The target is a DUF7344 domain-containing protein from Halobacteria. Its site is a helical surface where exposed valine and tyrosine side chains lie among glutamines, serines and arginines.

Target sequence: MDLRRFLSSRIARKPPAIDLAPDDVYTVLSAERRRHVLLILDGNVAGKVPLRELARQVASRETDTERSAVSTDSIQPTYVSLYQSHLPVLDRHGAVEWDQELNLICEGNSVSGLANIIREIDDRTQHD

The binder is a nanobody, numbered sequentially rather than by an antibody scheme, and it starts as: QVQLVESGGGVVQAGGSLRLSCAASGSISSGANMAWYRQAPGNVRRLVAAIFKNDKGPNYEDSVRGRFTISRDNAENTVSLQMNSLKPEDTAIYYCNVLQFEDDDWDIWQSWGQGTQVTVSS

The two are predicted to dock like this:
Amino acid sequence: MDLRRFLSSRIARKPPAIDLAPDDVYTVLSAERRRHVLLILDGNVAGKVPLRELARQVASRETDTERSAVSTDSIQPTYVSLYQSHLPVLDRHGAVEWDQELNLICEGNSVSGLANIIREIDDRTQHD
Amino acid sequence: QVQLVESGGGVVQAGGSLRLSCAASGSISSGANMAWYRQAPGNVRRLVAAIFKNDKGPNYEDSVRGRFTISRDNAENTVSLQMNSLKPEDTAIYYCNVLQFEDDDWDIWQSWGQGTQVTVSS
């Protein structure tokens, strides 16, 4: 049995690839709202979310409030922050694909890998 | 209809400071989102700093964090950008922006100033 080929095949399939340079990964992950976006996309079966709904889910996580109960006063500033600041960063680095005509946020190839990094950091730093 | 007028641009030596100001004429809500963008020659307009209603505080582009400070004066209906430790790469046209929602459709409505030139000589 060729252990090297077995391990290479297993590792390549199990850990999702991240197609960003390390400094770009640090940039993408440096904002809490960008981390929320990546986790939401990773957990979404379709891999795409309208911006309005994305803002609702980010606001829900930030206020620890159920999606149906999140106020407009919380969602609108989140929407603007995503629109003006965070989505341009995520899209420029290829972490997401932003269809601005449909206002639809689609996961990029690296979302799963980036989300795994976020979860690993959370597990090691705030697992109390 | 909101009109935005920027002021305070000019030519300054590297390491110097400038303060940009943007006055809004017309009615804006205290909850409107106000921002500064810049456009360097041959580049797209990009966010520099923003103040969002009911948010965690100002947001800054990484390259200006710690050097630039955005502030808002609701009584004067103005937003300002204090720019310290200026570098030649800060040379750009700086634009004031106001962003508001239309209630029914969640459409974004934006207003832009005409821009003010900032030139940082080495």

Every structure and binding outcome here comes from a computational prediction, not a measurement. Each trial makes substitutions in the parent sequence, the best binder so far, and is compared with it. CDR1, CDR2 and CDR3 are the binder's variable loops.

What happens with leucine in place of Lys56 in CDR2 and serine in place of Phe101 in CDR3?

Prediction: The pair is expected to hurt greatly. In the parent sequence, Phe101 rests against target Gln76, Tyr79 and Val80, while Lys56 only grazes the target. The variant cannot be placed reliably, plausibly because serine is too small and polar to cover that patch.

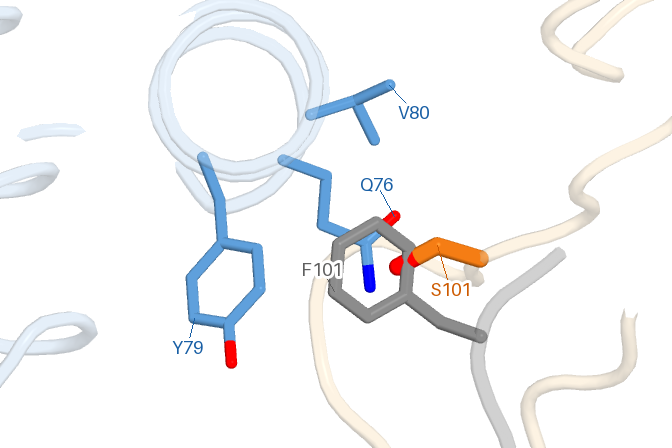
Serine in place of Phe101, overlaid on the parent's pose, with the old side chain gray, the new one orange, and target Gln76, Tyr79 and Val80 blue. Only one of the repeated predictions is pictured each time, with dashes for its possible hydrogen bonds; the text counts only contacts that most of the models share.

What about isoleucine in place of Leu99 and tryptophan in place of Phe101, both in CDR3?

Prediction: This is expected to hurt. Position 99 loses target Val80, and position 101 loses target Tyr79. Both side chains remain hydrophobic, so shape probably matters too.

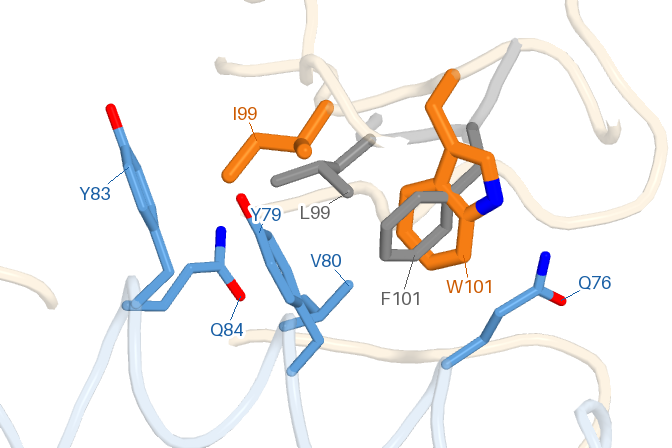
Isoleucine in place of Leu99 and tryptophan in place of Phe101, near target Tyr79, Val80 and Tyr83.

Suppose the only substitution is isoleucine in place of Phe101?

Prediction: It is expected to help, and it is carried forward. Ile101 gives up target Gln76 but keeps Tyr79 and Val80, while binder Asp105 gains a backbone hydrogen bond to target Arg52. Covering this patch apparently requires no aromatic ring.

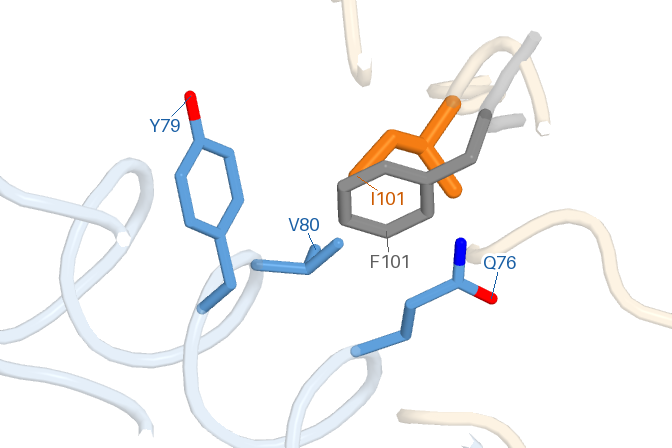
Isoleucine in place of Phe101, beside target Gln76, Tyr79 and Val80.

How does the binder fare with tyrosine in place of Phe52 in CDR2, plus phenylalanine in place of Leu99, asparagine in place of Asp103 and leucine in place of Asp104 in CDR3?

Prediction: Together they are expected to hurt badly. Tyr52 and Asn103 form hydrogen bonds to target Gln84 and Gln76, respectively, but position 99 loses target Tyr83, and binder Leu47 and Asn59 lose target Ser85. The new bonds may not repay the disturbed packing.

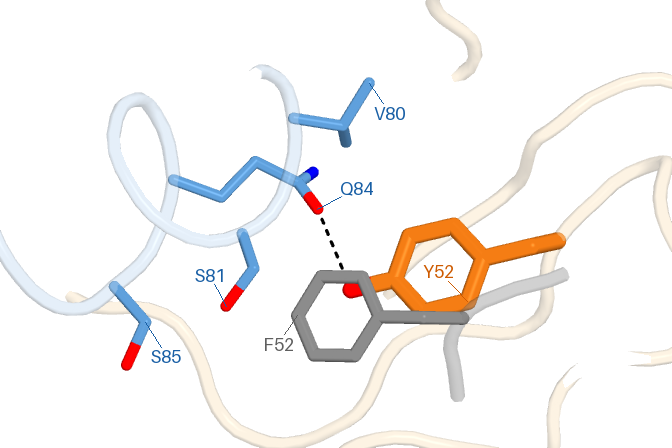
Tyrosine in place of Phe52, near target Val80, Ser81, Gln84 and Ser85.

What does aspartate in place of Trp106 do in CDR3?

Prediction: This substitution is expected to hurt severely. Tryptophan spans target Arg52, Ile75, Gln76 and Tyr79. Aspartate forms a salt bridge with that arginine but reaches none of the others, suggesting that broad coverage is worth more here than a charge pair.

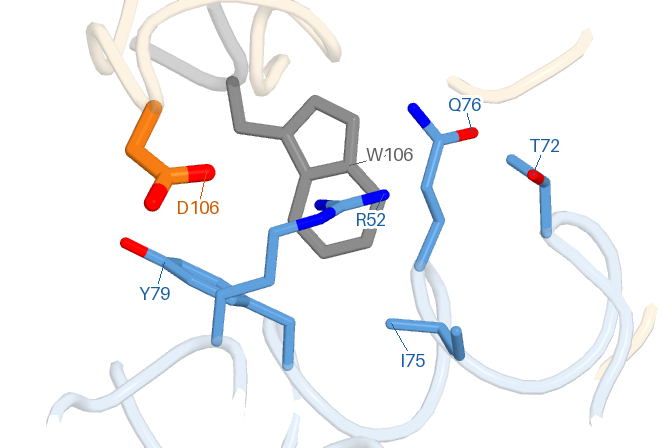
Aspartate in place of Trp106, near target Arg52, Ile75, Gln76 and Tyr79.

What follows from glycine in place of Ala35 in CDR1, with asparagine in place of Asp103, serine in place of Asp104 and phenylalanine in place of Asp105 in CDR3?

Prediction: The set is expected to hurt greatly. Asn103 gains a hydrogen bond to target Gln76, but position 105 loses its bond to target Arg52, and binder framework residue Tyr37 loses its bond to target Gln84. No single substitution can be blamed.

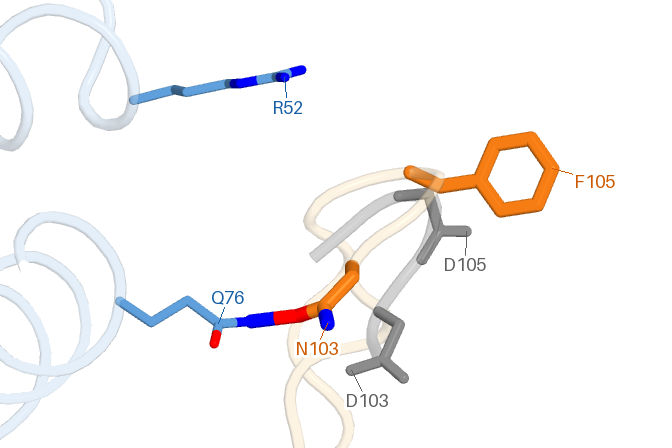
Asparagine in place of Asp103 and phenylalanine in place of Asp105, with target Arg52 and Gln76.

And valine in place of Asn33, in CDR1?

Prediction: Valine is expected to hurt. Either side chain touches target Val80, so the local contacts do not explain the result. Binder Tyr37 again loses its bond to target Gln84, which may contribute.

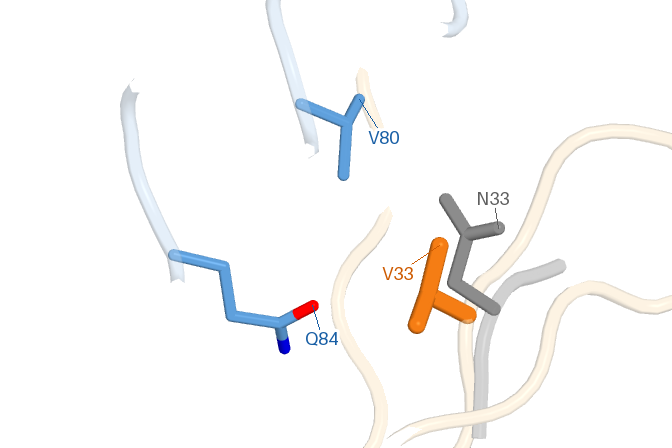
Valine in place of Asn33, near target Val80 and Gln84.

What if tyrosine in place of Phe52 comes with arginine in place of Asp103?

Prediction: These two are expected to hurt. Position 52 keeps target Val80 and Ser81 but loses Gln84, while position 103 still only brushes target Gln76. The added hydroxyl may fit poorly, though the charge reversal could also matter.

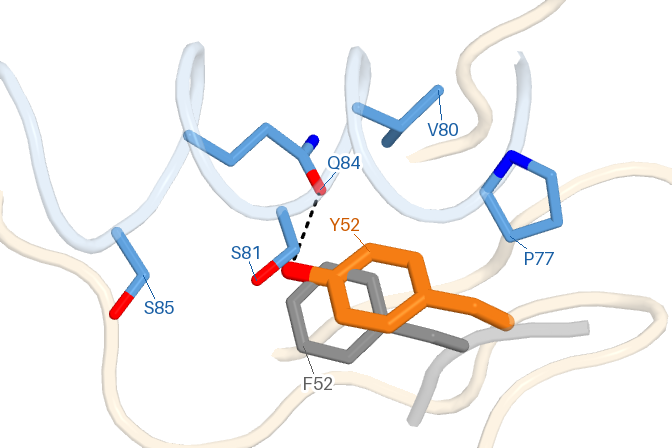
Tyrosine in place of Phe52, among target Pro77, Val80, Ser81 and Gln84.

How about glycine in place of Lys56 and methionine in place of Leu99?

Prediction: The combination is expected to hurt badly. In this parent sequence, Lys56 forms salt bridges with target Glu32 and Glu62, which glycine cannot make. Met99 touches the same residues as leucine, but binder Phe52 slips off target Val80. Lost charge pairing and shifted packing are both plausible causes.

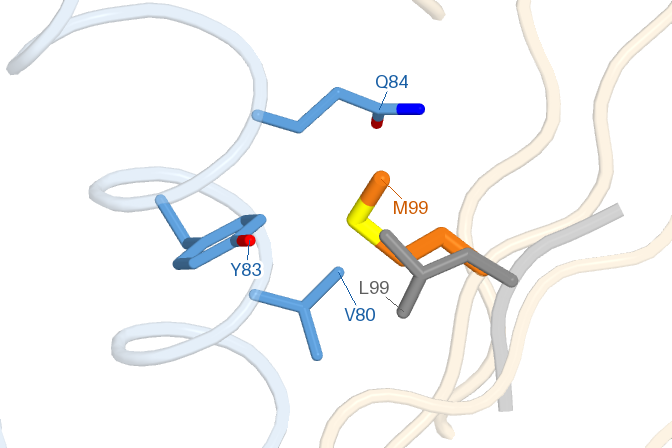
Methionine in place of Leu99, beside target Val80, Tyr83 and Gln84.

What comes of isoleucine in place of Phe52 and tyrosine in place of Ile101?

Prediction: The pair is expected to help, and both enter the parent sequence. Ile52 trades target Gln84 for Pro77, a natural partner for an aliphatic side chain. Tyr101 keeps target Tyr79 and Val80 and adds a hydrogen bond to the backbone of target Gln76. Elsewhere, binder Gln110 gains a hydrogen bond to target Tyr83, while binder Tyr37 and Asn59 lose theirs to the target, so those two seem dispensable here.

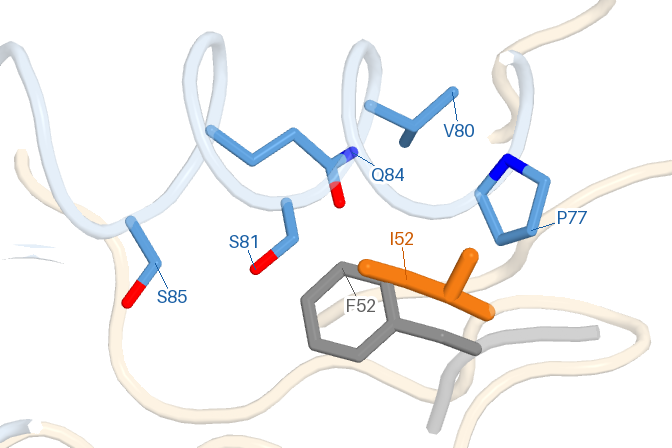
Isoleucine in place of Phe52, near target Pro77, Val80 and Ser81.

What about glutamate in place of Asp55 in CDR2 and tyrosine in place of Asp105?

Prediction: This is expected to make little difference, and the parent sequence stays. Glu55 preserves the salt bridge to target Arg33, as a similar acid might. Position 105 loses its bond to target Arg52, and binder Tyr101 its bond to target Gln76, at no evident net cost.

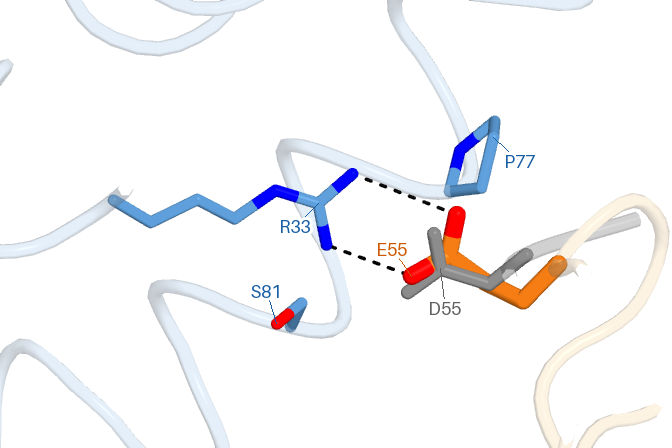
Glutamate in place of Asp55, near target Arg33, Pro77 and Ser81.

What happens with tryptophan in place of Gly57 in CDR2, plus leucine in place of Tyr101, isoleucine in place of Asp103 and tyrosine in place of Asp107 in CDR3?

Prediction: As a group they are expected to help, and all four are kept. Leu101 covers target Gln76, Tyr79 and Val80 without tyrosine's hydrogen bond, and Ile103 now leans on target Gln76. Binder Asp62 gains a hydrogen bond to target Ser30, while Trp57 and Tyr107 make no lasting target contact. Extra nonpolar packing may contribute, but the credit cannot be divided.

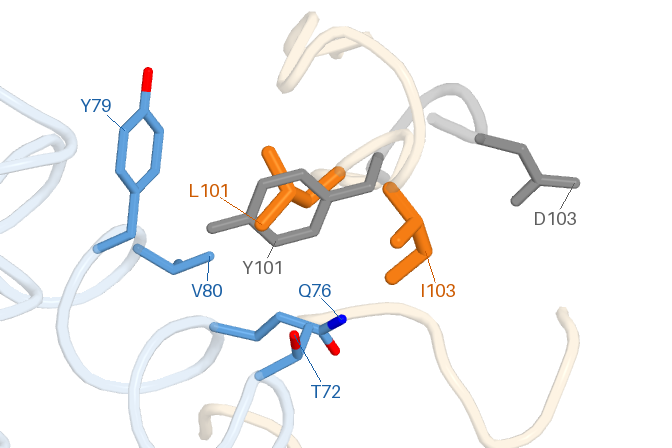
Leucine in place of Tyr101 and isoleucine in place of Asp103, near target Gln76, Tyr79 and Val80.

Suppose isoleucine in place of Asn54 in CDR2 joins tyrosine in place of Leu99, phenylalanine in place of Trp106 and isoleucine in place of Gln110 in CDR3?

Prediction: They are expected to hurt severely. No dependable complex emerges. Binder Asn54 and Gln110 only skim the target in the parent sequence, so suspicion falls on crowding at position 99 or reduced coverage at 106.

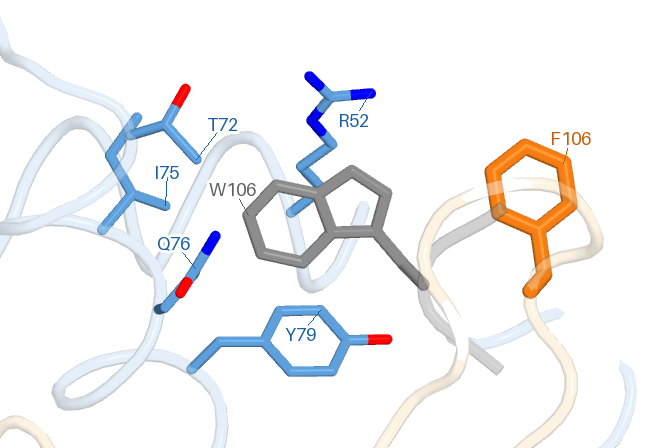
Phenylalanine in place of Trp106, overlaid on the parent's pose near target Arg52, Ile75 and Tyr79.

What does serine in place of Leu101 do alone?

Prediction: It is expected to hurt greatly. Leucine lies across target Gln76, Tyr79 and Val80, and with serine the binder's placement becomes uncertain. This isolates what the first trial suggests: the patch seems to need a substantial nonpolar partner.

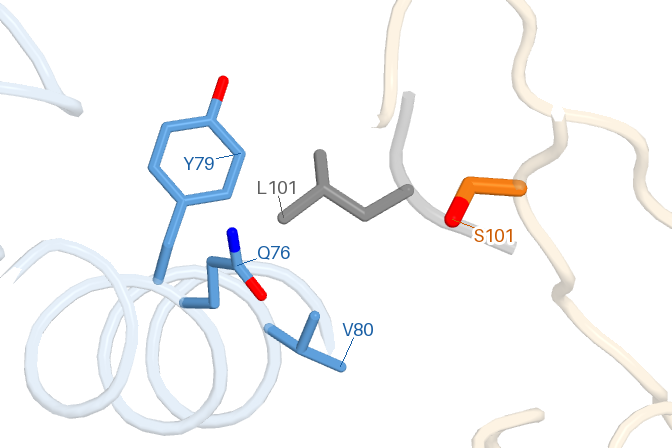
Serine in place of Leu101, overlaid on the parent's pose near target Gln76, Tyr79 and Val80.

How do threonine in place of Asp55, isoleucine in place of Leu99, valine in place of Leu101 and methionine in place of Trp106 fare together?

Prediction: This set is expected to hurt badly. There is no trustworthy arrangement to inspect. Removing the charge that pairs with target Arg33 while reshaping three packing side chains may be too much at once.

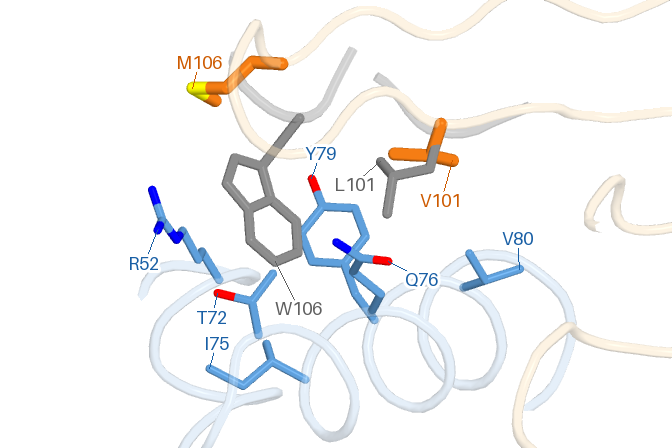
Valine in place of Leu101 and methionine in place of Trp106, overlaid on the parent's pose near target Arg52, Tyr79 and Val80.

And glycine in place of Leu99 with proline in place of Leu101?

Prediction: The two are expected to hurt severely. Between them, the leucines cover target Gln76, Tyr79, Val80 and Tyr83, and without them no convincing fit appears. Glycine and proline probably remove packing and may also alter the loop's backbone.

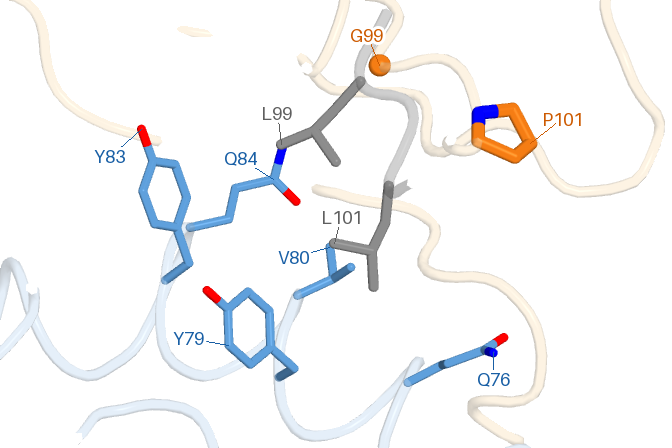
Glycine in place of Leu99 and proline in place of Leu101, overlaid on the parent's pose near target Tyr79, Val80 and Tyr83.

The best design comes from the twelfth trial and is predicted to bind far better than the start, with a confidently modelled interface. It carries Ile52, Trp57, Leu101, Ile103 and Tyr107: QVQLVESGGGVVQAGGSLRLSCAASGSISSGANMAWYRQAPGNVRRLVAAIIKNDKWPNYEDSVRGRFTISRDNAENTVSLQMNSLKPEDTAIYYCNVLQLEIDDWYIWQSWGQGTQVTVSS

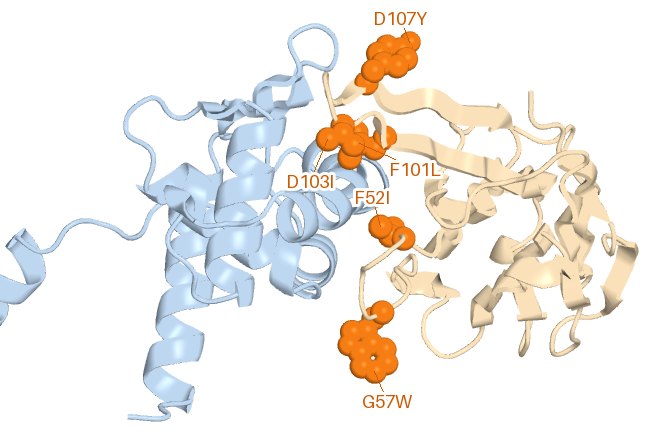
The final complex, with the target pale blue, the binder pale orange and side chains that differ from the start as orange spheres.

What, then, does this target want? The predictions favor hydrophobic coverage of its helix from Ile75 to Tyr83, supplied by binder Leu99, Leu101, Trp106 and Ile108, with Ile52 and Ile103 alongside. Isoleucine, tyrosine and leucine at binder position 101 all appear in improved designs, and position 106 seems to suit a broad ring. Around this core, the favored design has an acid at 55 facing target Arg33, Asp62 meeting target Ser30 and Arg34, and Tyr37 and Asn97 hydrogen bonding to target Gln84.

The predictions disfavor a small polar residue at binder position 101, and trading Trp106 for a salt bridge. Every trial that replaces Leu99 or Lys56, or puts tyrosine at 52, also fares worse, although none tests those substitutions alone.